The target is a CN hydrolase domain-containing protein from Bacillota.

Target sequence: MFYVHLNSVWGGHKVKAGIQMCREIRFPEQWRHLAVHGAEVIFYLTNVKGEDNFPVWNSHLISRAAENQRFIISSNIAASEQGCSSMAVSPKGNILTELPAGEEAVQKVVIDLTEVSDWYLSQSRMDLM

Starting minibinder sequence: DDFDDFDFDFDDDLDDDDNGNSLVVVIGFFKEGDDEYAYAYFKPPNSKDPHDGTALELKDGKVTVYTDKDEIRSVLKRILKR

Backbone model:
């Protein structure tokens, strides 16, 4: 139930980040709303277990990136019986990195924000927002 | 006490020829006793200060946003020393 739209400025480049958590993965309209309002990257923080969830949750995360042409960065507390990956997904839906399950893990990734696109948003039905 | 490939300086990711089109992101999760955490940290590539970013923490179903450098230093120590 946490919904945040962040602005950050570094080196003359403004970065706008959105935050989604837990159950919010089920509401694609909230992720589109963040993208429409300028988020270039959306962070998903969760604690979801259940290997039955894994294909569904991971499909959602990949789709959220591809359908909005935004980076998705997920971090899942659950180490064992993970219900979704901690991973970085590109605006084209490519998994850039994925943390191993089962143990504590930390991963660094550099993302290229020029891959973000407004093409899909320029085609969107804004009256449905 | 450090992870093999991680340190706070981020030197190999912050070459001067990157003009701000990139974002450095660190993701991770860990346990500390009975407490469980998910973290995401992101910072501009052009900054040499490893604390010039924003950290996100999920704990007990709550997300906390850290932008203060002293708080970020504490968060990064937990992320990178685990």
């Amino acid at each position: 139930m946490f919904y945040v739209h962040l602005n950050s400025v570094w080196g003359g480049h403004k970065v706008k980040a959105g935050i989604q958590m837990c159950r919010e993965i089920r509401f694609p309209e909230q992720w589109r709303h963040l993208a429409v309002h300028g988020a270039e990257v959306i962070f998903y923080l969760t604690n979801v277990k259940g290997e039955d969830n894994f294909p569904v949750w991971n499909s959602h995360l990949i789709s959220r990136a591809a359908e909005n042409q935004r980076f998705i960065i997920s971090s899942n507390i659950a180490a064992s019986e993970q219900g979704c990956s901690s991973m970085a997904v590109s605006p084209k839906g490519n998994i850039l990195t994925e943390l191993p399950a089962g143990e504590e893990a930390v991963q660094k990734v550099v993302i290229d924000l020029t891959e973000v696109s407004d093409w899909y948003l320029s085609q969107s039905r804004m009256d449905l927002m | 006490d450090d992870f093999d490939d991680f340190d706070f300086d981020f030197d190999d990711d912050l070459d001067d020829d990157d003009n701000g089109n990139s974002l450095v992101v660190v993701i991770g999760f860990f346990k500390e006793g009975d407490d469980e955490y998910a973290y995401a940290y992101f910072k501009p590539p052009n900054s040499k200060d490893p604390h010039d970013g924003t950290a996100l923490e999920l704990k007990d179903g709550k997300v906390t946003v850290y932008t203060d450098k002293d708080e970020i230093r504490s968060v990064l120590k937990r992320i990178l020393k685990r």

All structures and binding outcomes described here are computed predictions, not measurements.

The first variant changes the binder's leucine 56 to tyrosine, and relative to the starting design, predicted binding deteriorates sharply. Leu56 sits on the third strand, against the target's hydrophobic Ile19, Phe43 and Leu45. A larger ring with a polar hydroxyl may not fit there, but the variant yields no reliable bound structure in which to check. The starting design remains the current lead.

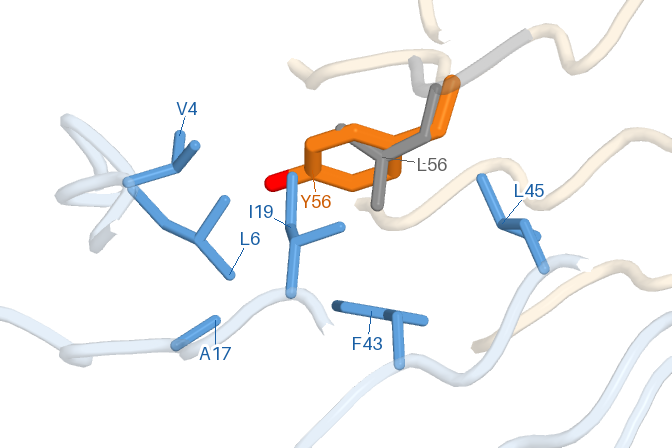
Leucine 56 to tyrosine near the target's Ile19, Phe43 and Leu45, with the old side chain in gray, the new one in orange and target residues in blue. Throughout, dashed lines are the polar contacts of just the one model drawn; the text goes by what most predictions agree on, which may be fewer bonds.

With isoleucine 27 to tyrosine, on the binder's first strand, predicted binding is impaired. Ile27 rests against the target's Ile73, Met87 and Leu99 and forms a backbone hydrogen bond with Gln107. Tyrosine keeps these contacts, reaches Ser86 and Val109, and hydrogen-bonds to Thr97 and the backbone of Ala88. Elsewhere, the binder's Phe10 and Leu58 lose the target's Lys108 and Ile77, respectively. Accommodating the ring may cost more than its new bonds repay, and Ile27 stays.

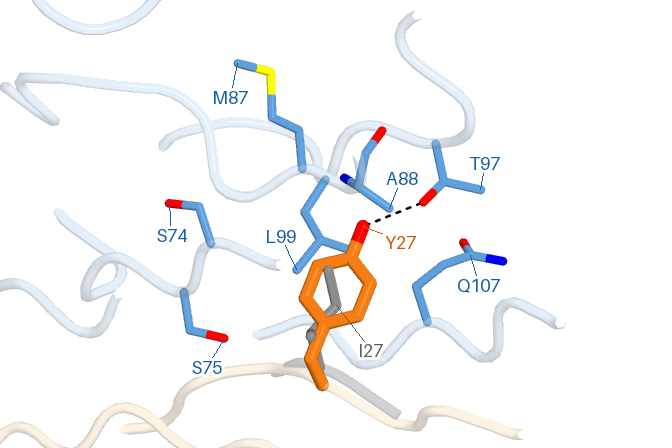
Isoleucine 27 to tyrosine, with the target's Met87, Ala88, Thr97, Leu99 and Gln107.

Changing phenylalanine 29 to glutamine, further along that strand, makes the binder bind better in the model. Phenylalanine lies against the target's Ile77, Ala79, Leu99, Glu103 and Glu104. Glutamine retains the Leu99 contact and the backbone bond to Ala105, touches Ala78, and adds hydrogen bonds to Gln82, Ser86 and the backbone of Pro100 and Glu103. Next door, the binder's Phe30 gains a backbone bond with the target's Ala78, although a few packing contacts disappear elsewhere. An amide can both donate and accept hydrogen bonds, so it probably satisfies polar groups that the ring could not. This variant becomes the current lead.

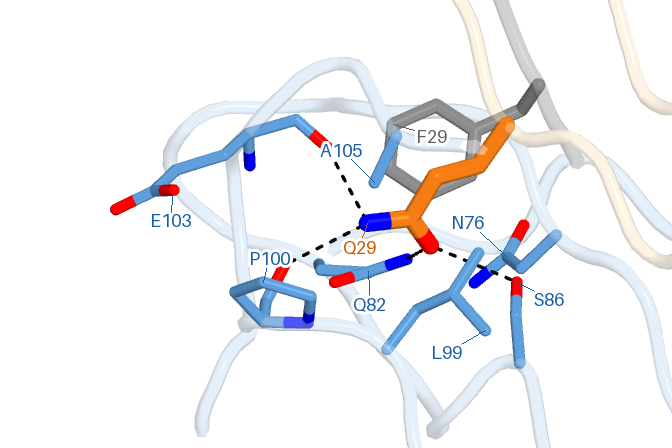
Phenylalanine 29 to glutamine, with the target's Gln82, Ser86, Leu99, Pro100, Glu103 and Ala105.

Glutamate 32 to threonine leaves the predicted interaction essentially alone. In the current lead, this binder loop residue has no consistent partner, and threonine only grazes the target's Glu104. With little contact either way, the side chain seems to matter little. The change is not kept.

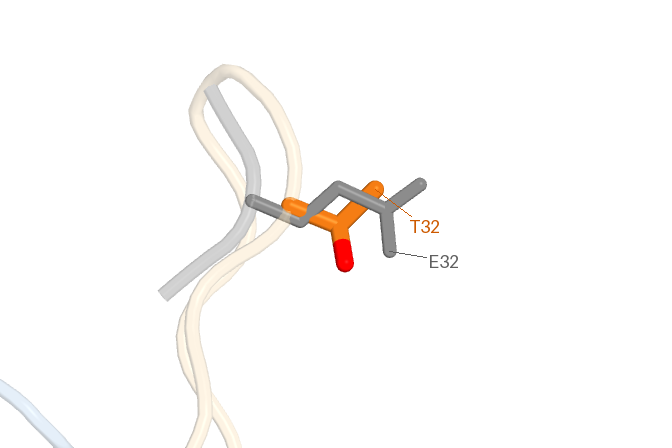
Glutamate 32 to threonine, with no target residue near enough to be drawn.

The outcome of isoleucine 27 to valine is no real change in computed binding. The shorter side chain still meets the target's Ser75 and Leu99, and the backbone bond to Gln107 holds, but Ile73 and Met87 fall out of reach. Taken with the tyrosine variant, this suggests that the site tolerates a slightly smaller aliphatic residue more readily than a large polar ring. The current lead keeps isoleucine.

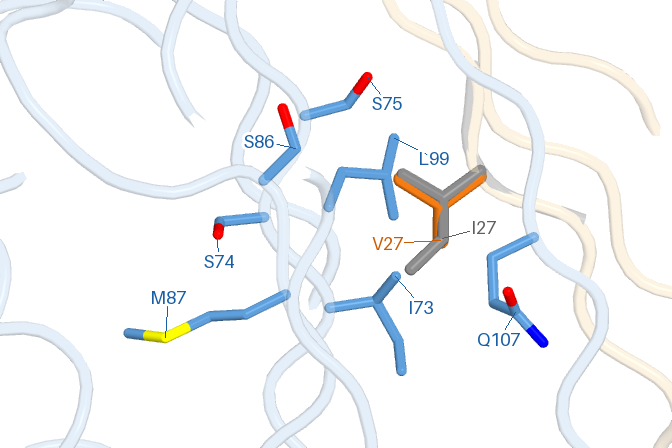
Isoleucine 27 to valine, with the target's Ile73, Ser75, Met87, Leu99 and Gln107.

The predicted effect of glutamate 36 to lysine is neutral. From a binder loop, Glu36 forms a salt bridge with the target's Lys49 and touches Ile77. Lysine holds neither contact, while the binder's Tyr37 picks up Ile77. Since even reversing the charge is tolerated, the salt bridge probably contributes little, as is common where water competes for charged groups. Glu36 stays.

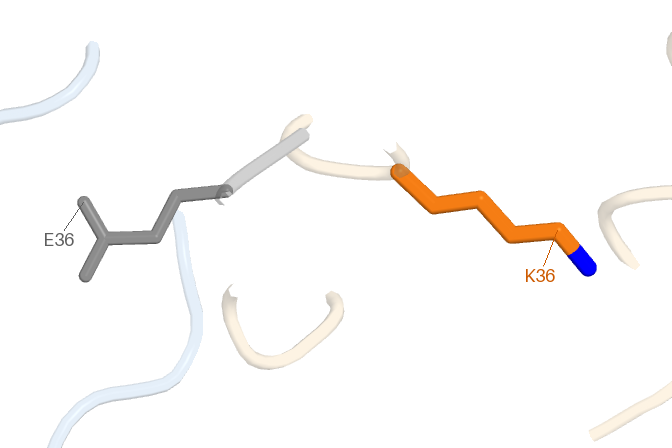
Glutamate 36 to lysine, with the old binder laid onto the new pose and no target residue close enough to show.

Next comes alanine 40 to isoleucine, on the binder's second strand, and relative to the current lead, predicted binding improves. Alanine's methyl group reaches only the target's Phe43, whereas isoleucine also contacts Leu45, Ile73 and Ser75. The likely explanation is that it fills spare room over a largely hydrophobic surface, and its branched shape also suits a strand. The binder's Leu23 loses its packing against the target's Val15 and Leu113, but the balance is favorable. The current lead now carries both Gln29 and Ile40.

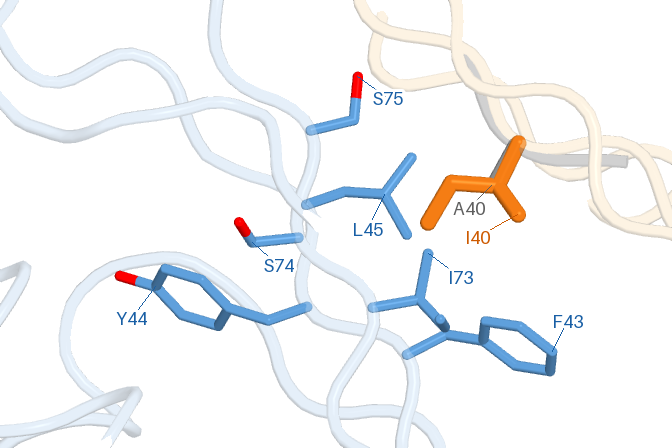
Alanine 40 to isoleucine, with the target's Phe43, Leu45, Ile73 and Ser75.

Under glutamate 36 to glutamine, modelled binding is preserved. In the current lead, Glu36 only brushes the target's Ile77, and glutamine finds no lasting partner. Negative, positive and neutral side chains have fared alike here, which fits a position at the margin of the interface. The change is set aside.

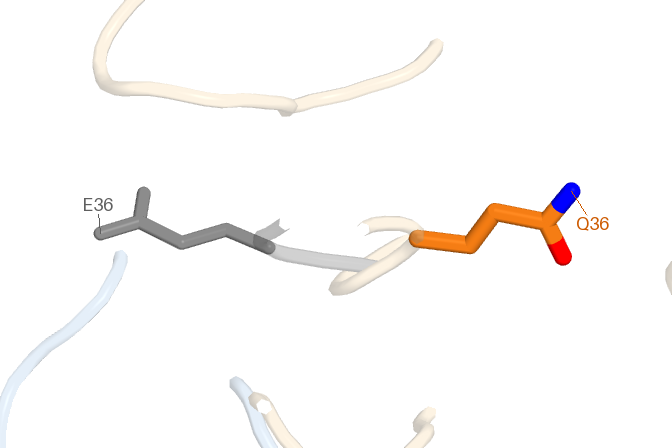
Glutamate 36 to glutamine, with the old binder superimposed on the new pose and no target residue within drawing range.

With valine 25 changed to phenylalanine, the binder is expected to bind no differently. Val25, on the first strand, sits against the target's Ile73, Val109 and Ile111 and forms a backbone bond with Val109. Phenylalanine preserves that bond but trades the Val109 packing for Leu6 and Phe43. Exchanging one set of hydrophobic contacts for another appears to break even, and Val25 stays.

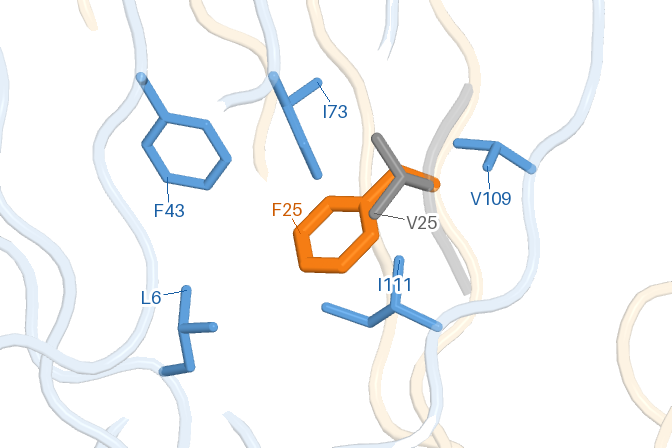
Valine 25 to phenylalanine, with the target's Leu6, Phe43, Ile73, Val109 and Ile111.

Valine 25 to tyrosine greatly weakens the predicted interaction. Like phenylalanine, tyrosine keeps the backbone bond to the target's Val109, gives up packing on it, and contacts Phe43, Ile73 and Ile111, though it misses Leu6. Because phenylalanine is tolerated, the ring alone is an unlikely cause. The hydroxyl gains no hydrogen bond to the target and may be stranded among nonpolar side chains, where shedding its water is costly. The current lead is unchanged.

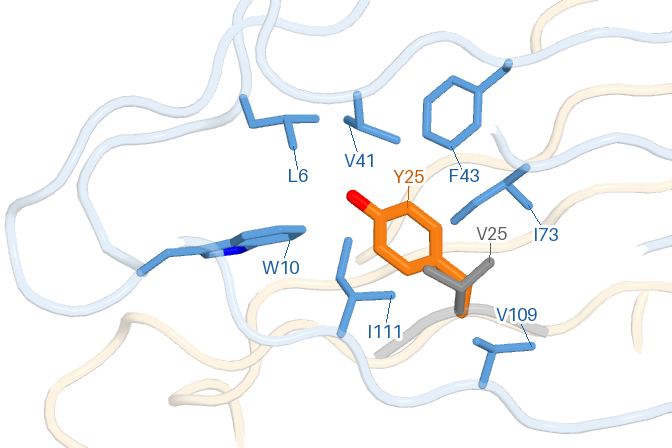
Valine 25 to tyrosine, with the target's Leu6, Val41, Phe43, Ile73, Val109 and Ile111.

The outcome of phenylalanine 42 to leucine is a loss of predicted binding. Phe42, on the binder's second strand, packs against the target's Val4 and Phe43. Leucine keeps Phe43 but touches Leu6 in place of Val4, which the binder's Val65 now meets. A broad, flat ring may cover this patch better, although the contacts alone do not settle the cause. Phe42 is retained.

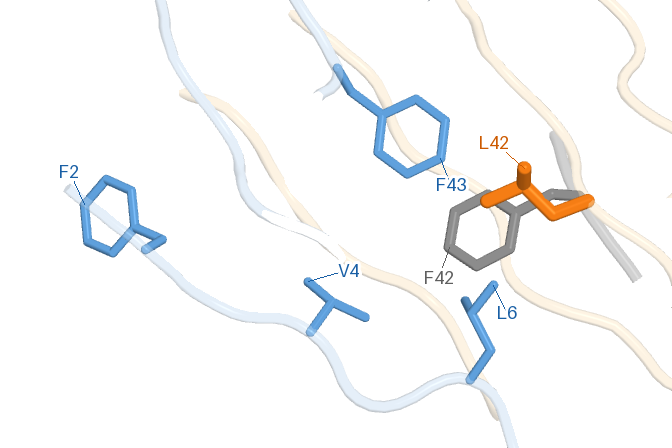
Phenylalanine 42 to leucine, with the target's Phe2, Val4, Leu6 and Phe43.

The computed effect of phenylalanine 8 to valine is neutral. Both side chains lean on the target's Lys108 from a loop near the binder's N-terminus. Lysine's hydrocarbon stem offers a modest nonpolar surface that apparently does not require a ring. The change is not adopted.

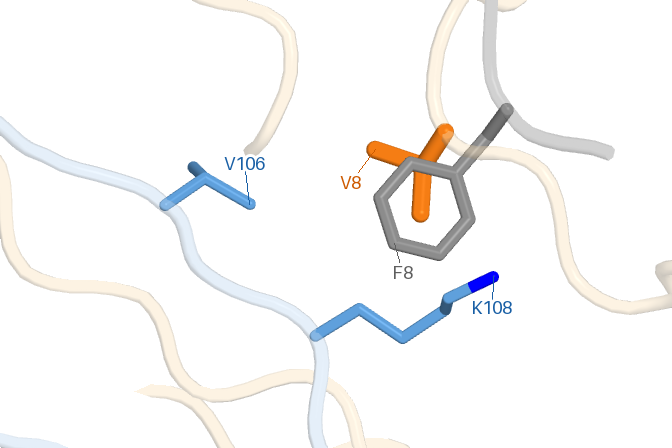
Phenylalanine 8 to valine, with the target's Val106 and Lys108.

For serine 22 to threonine, predicted binding stays level with the current lead. Ser22, on the binder's first strand, only skims the target's Val110, Ile111 and Asp112. Threonine, with its extra methyl group, settles against Val110, while the binder's Val25 loses its contact with the target's Ile111. Any local gain seems small or offset, and serine stays.

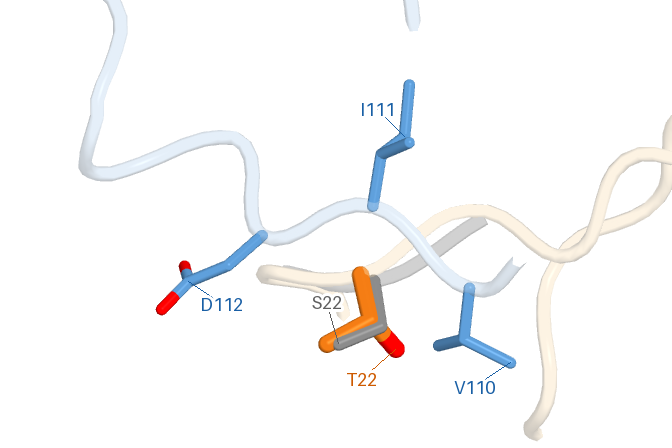
Serine 22 to threonine, with the target's Val110, Ile111 and Asp112.

Under asparagine 46 to phenylalanine, modelled binding is maintained. Asn46 lies in a binder loop against the target's Trp10. Phenylalanine extends the contact to Gly11 and His13, and the binder's Asp12 gains a salt bridge with the target's Lys108. The contacts do not explain why these additions bring no benefit. The current lead stands.

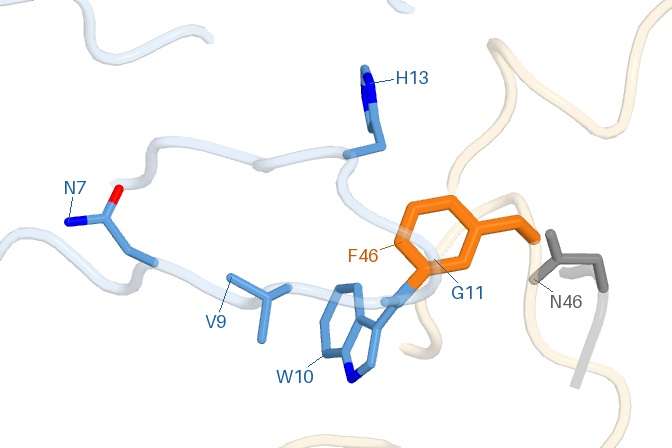
Asparagine 46 to phenylalanine, with the target's Trp10, Gly11 and His13.

Changing asparagine 46 to lysine makes the binder bind no differently in the prediction. Lysine rests on the target's Trp10, as asparagine does. An amide, an aromatic ring and a charged chain all perform similarly, suggesting that this loop contact is not selective. Asn46 is kept.

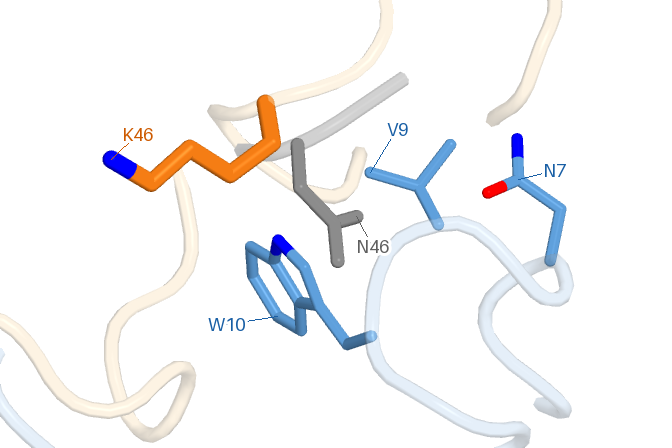
Asparagine 46 to lysine, with the target's Asn7, Val9 and Trp10.

Phenylalanine 8 to isoleucine leaves the computed interaction much as it is. Isoleucine takes over the contact with the target's Lys108, as valine does, so hydrophobic side chains of quite different sizes seem to serve equally well. This change is not carried forward.

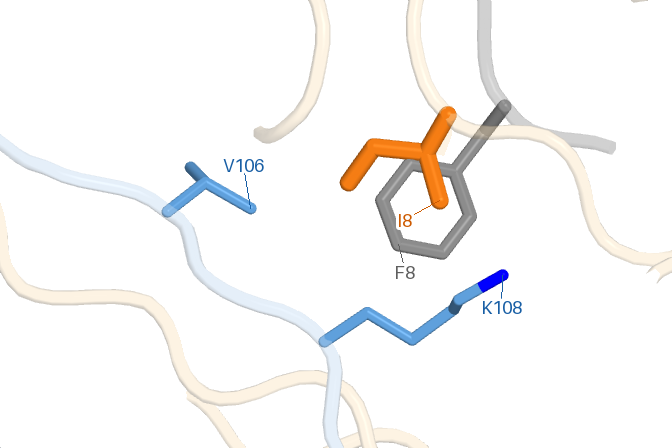
Phenylalanine 8 to isoleucine, with the target's Val106 and Lys108.

The best design overall combines phenylalanine 29 to glutamine with alanine 40 to isoleucine. It is predicted to bind far better than the starting design, with a confidently modelled interface.

Final sequence: DDFDDFDFDFDDDLDDDDNGNSLVVVIGQFKEGDDEYAYIYFKPPNSKDPHDGTALELKDGKVTVYTDKDEIRSVLKRILKR

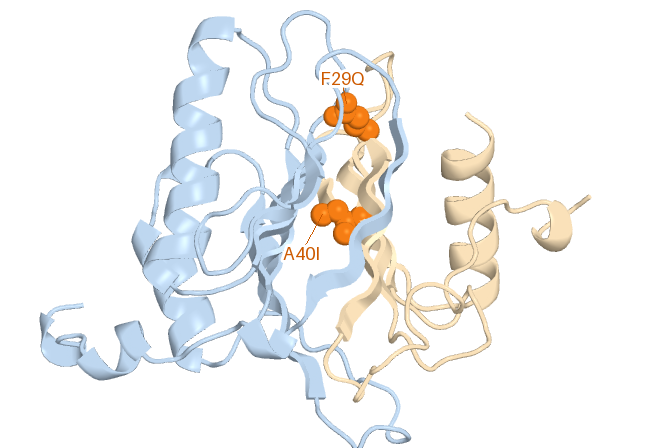
The whole final complex, with the target in pale blue, the binder in pale orange and the side chains that differ from the start as orange spheres.

For this target, the predictions favor a binder strand that pairs along the target's backbone at Ala105, Gln107, Val109 and Ile111, beside a well-fitted hydrophobic core. In that core, they favor isoleucine over alanine at binder position 40 and phenylalanine over leucine at 42, with leucine at 56, all of them touching the target's Phe43. Position 25 accepts valine or phenylalanine, and position 27 accepts isoleucine or valine. At position 29, they favor glutamine, whose amide can engage the polar site around the target's Gln82, Ser86, Pro100 and Glu103.

The main thing to avoid is tyrosine at binder positions 25, 27 and 56, where it lowers predicted binding even when, as at 27, it adds hydrogen bonds. Positions 8, 22, 32, 36 and 46 tolerate the changes tried but gain nothing from them. Overall, the predictions favor nonpolar side chains sized to the core, and hydrogen-bonding groups placed where polar partners are within easy reach.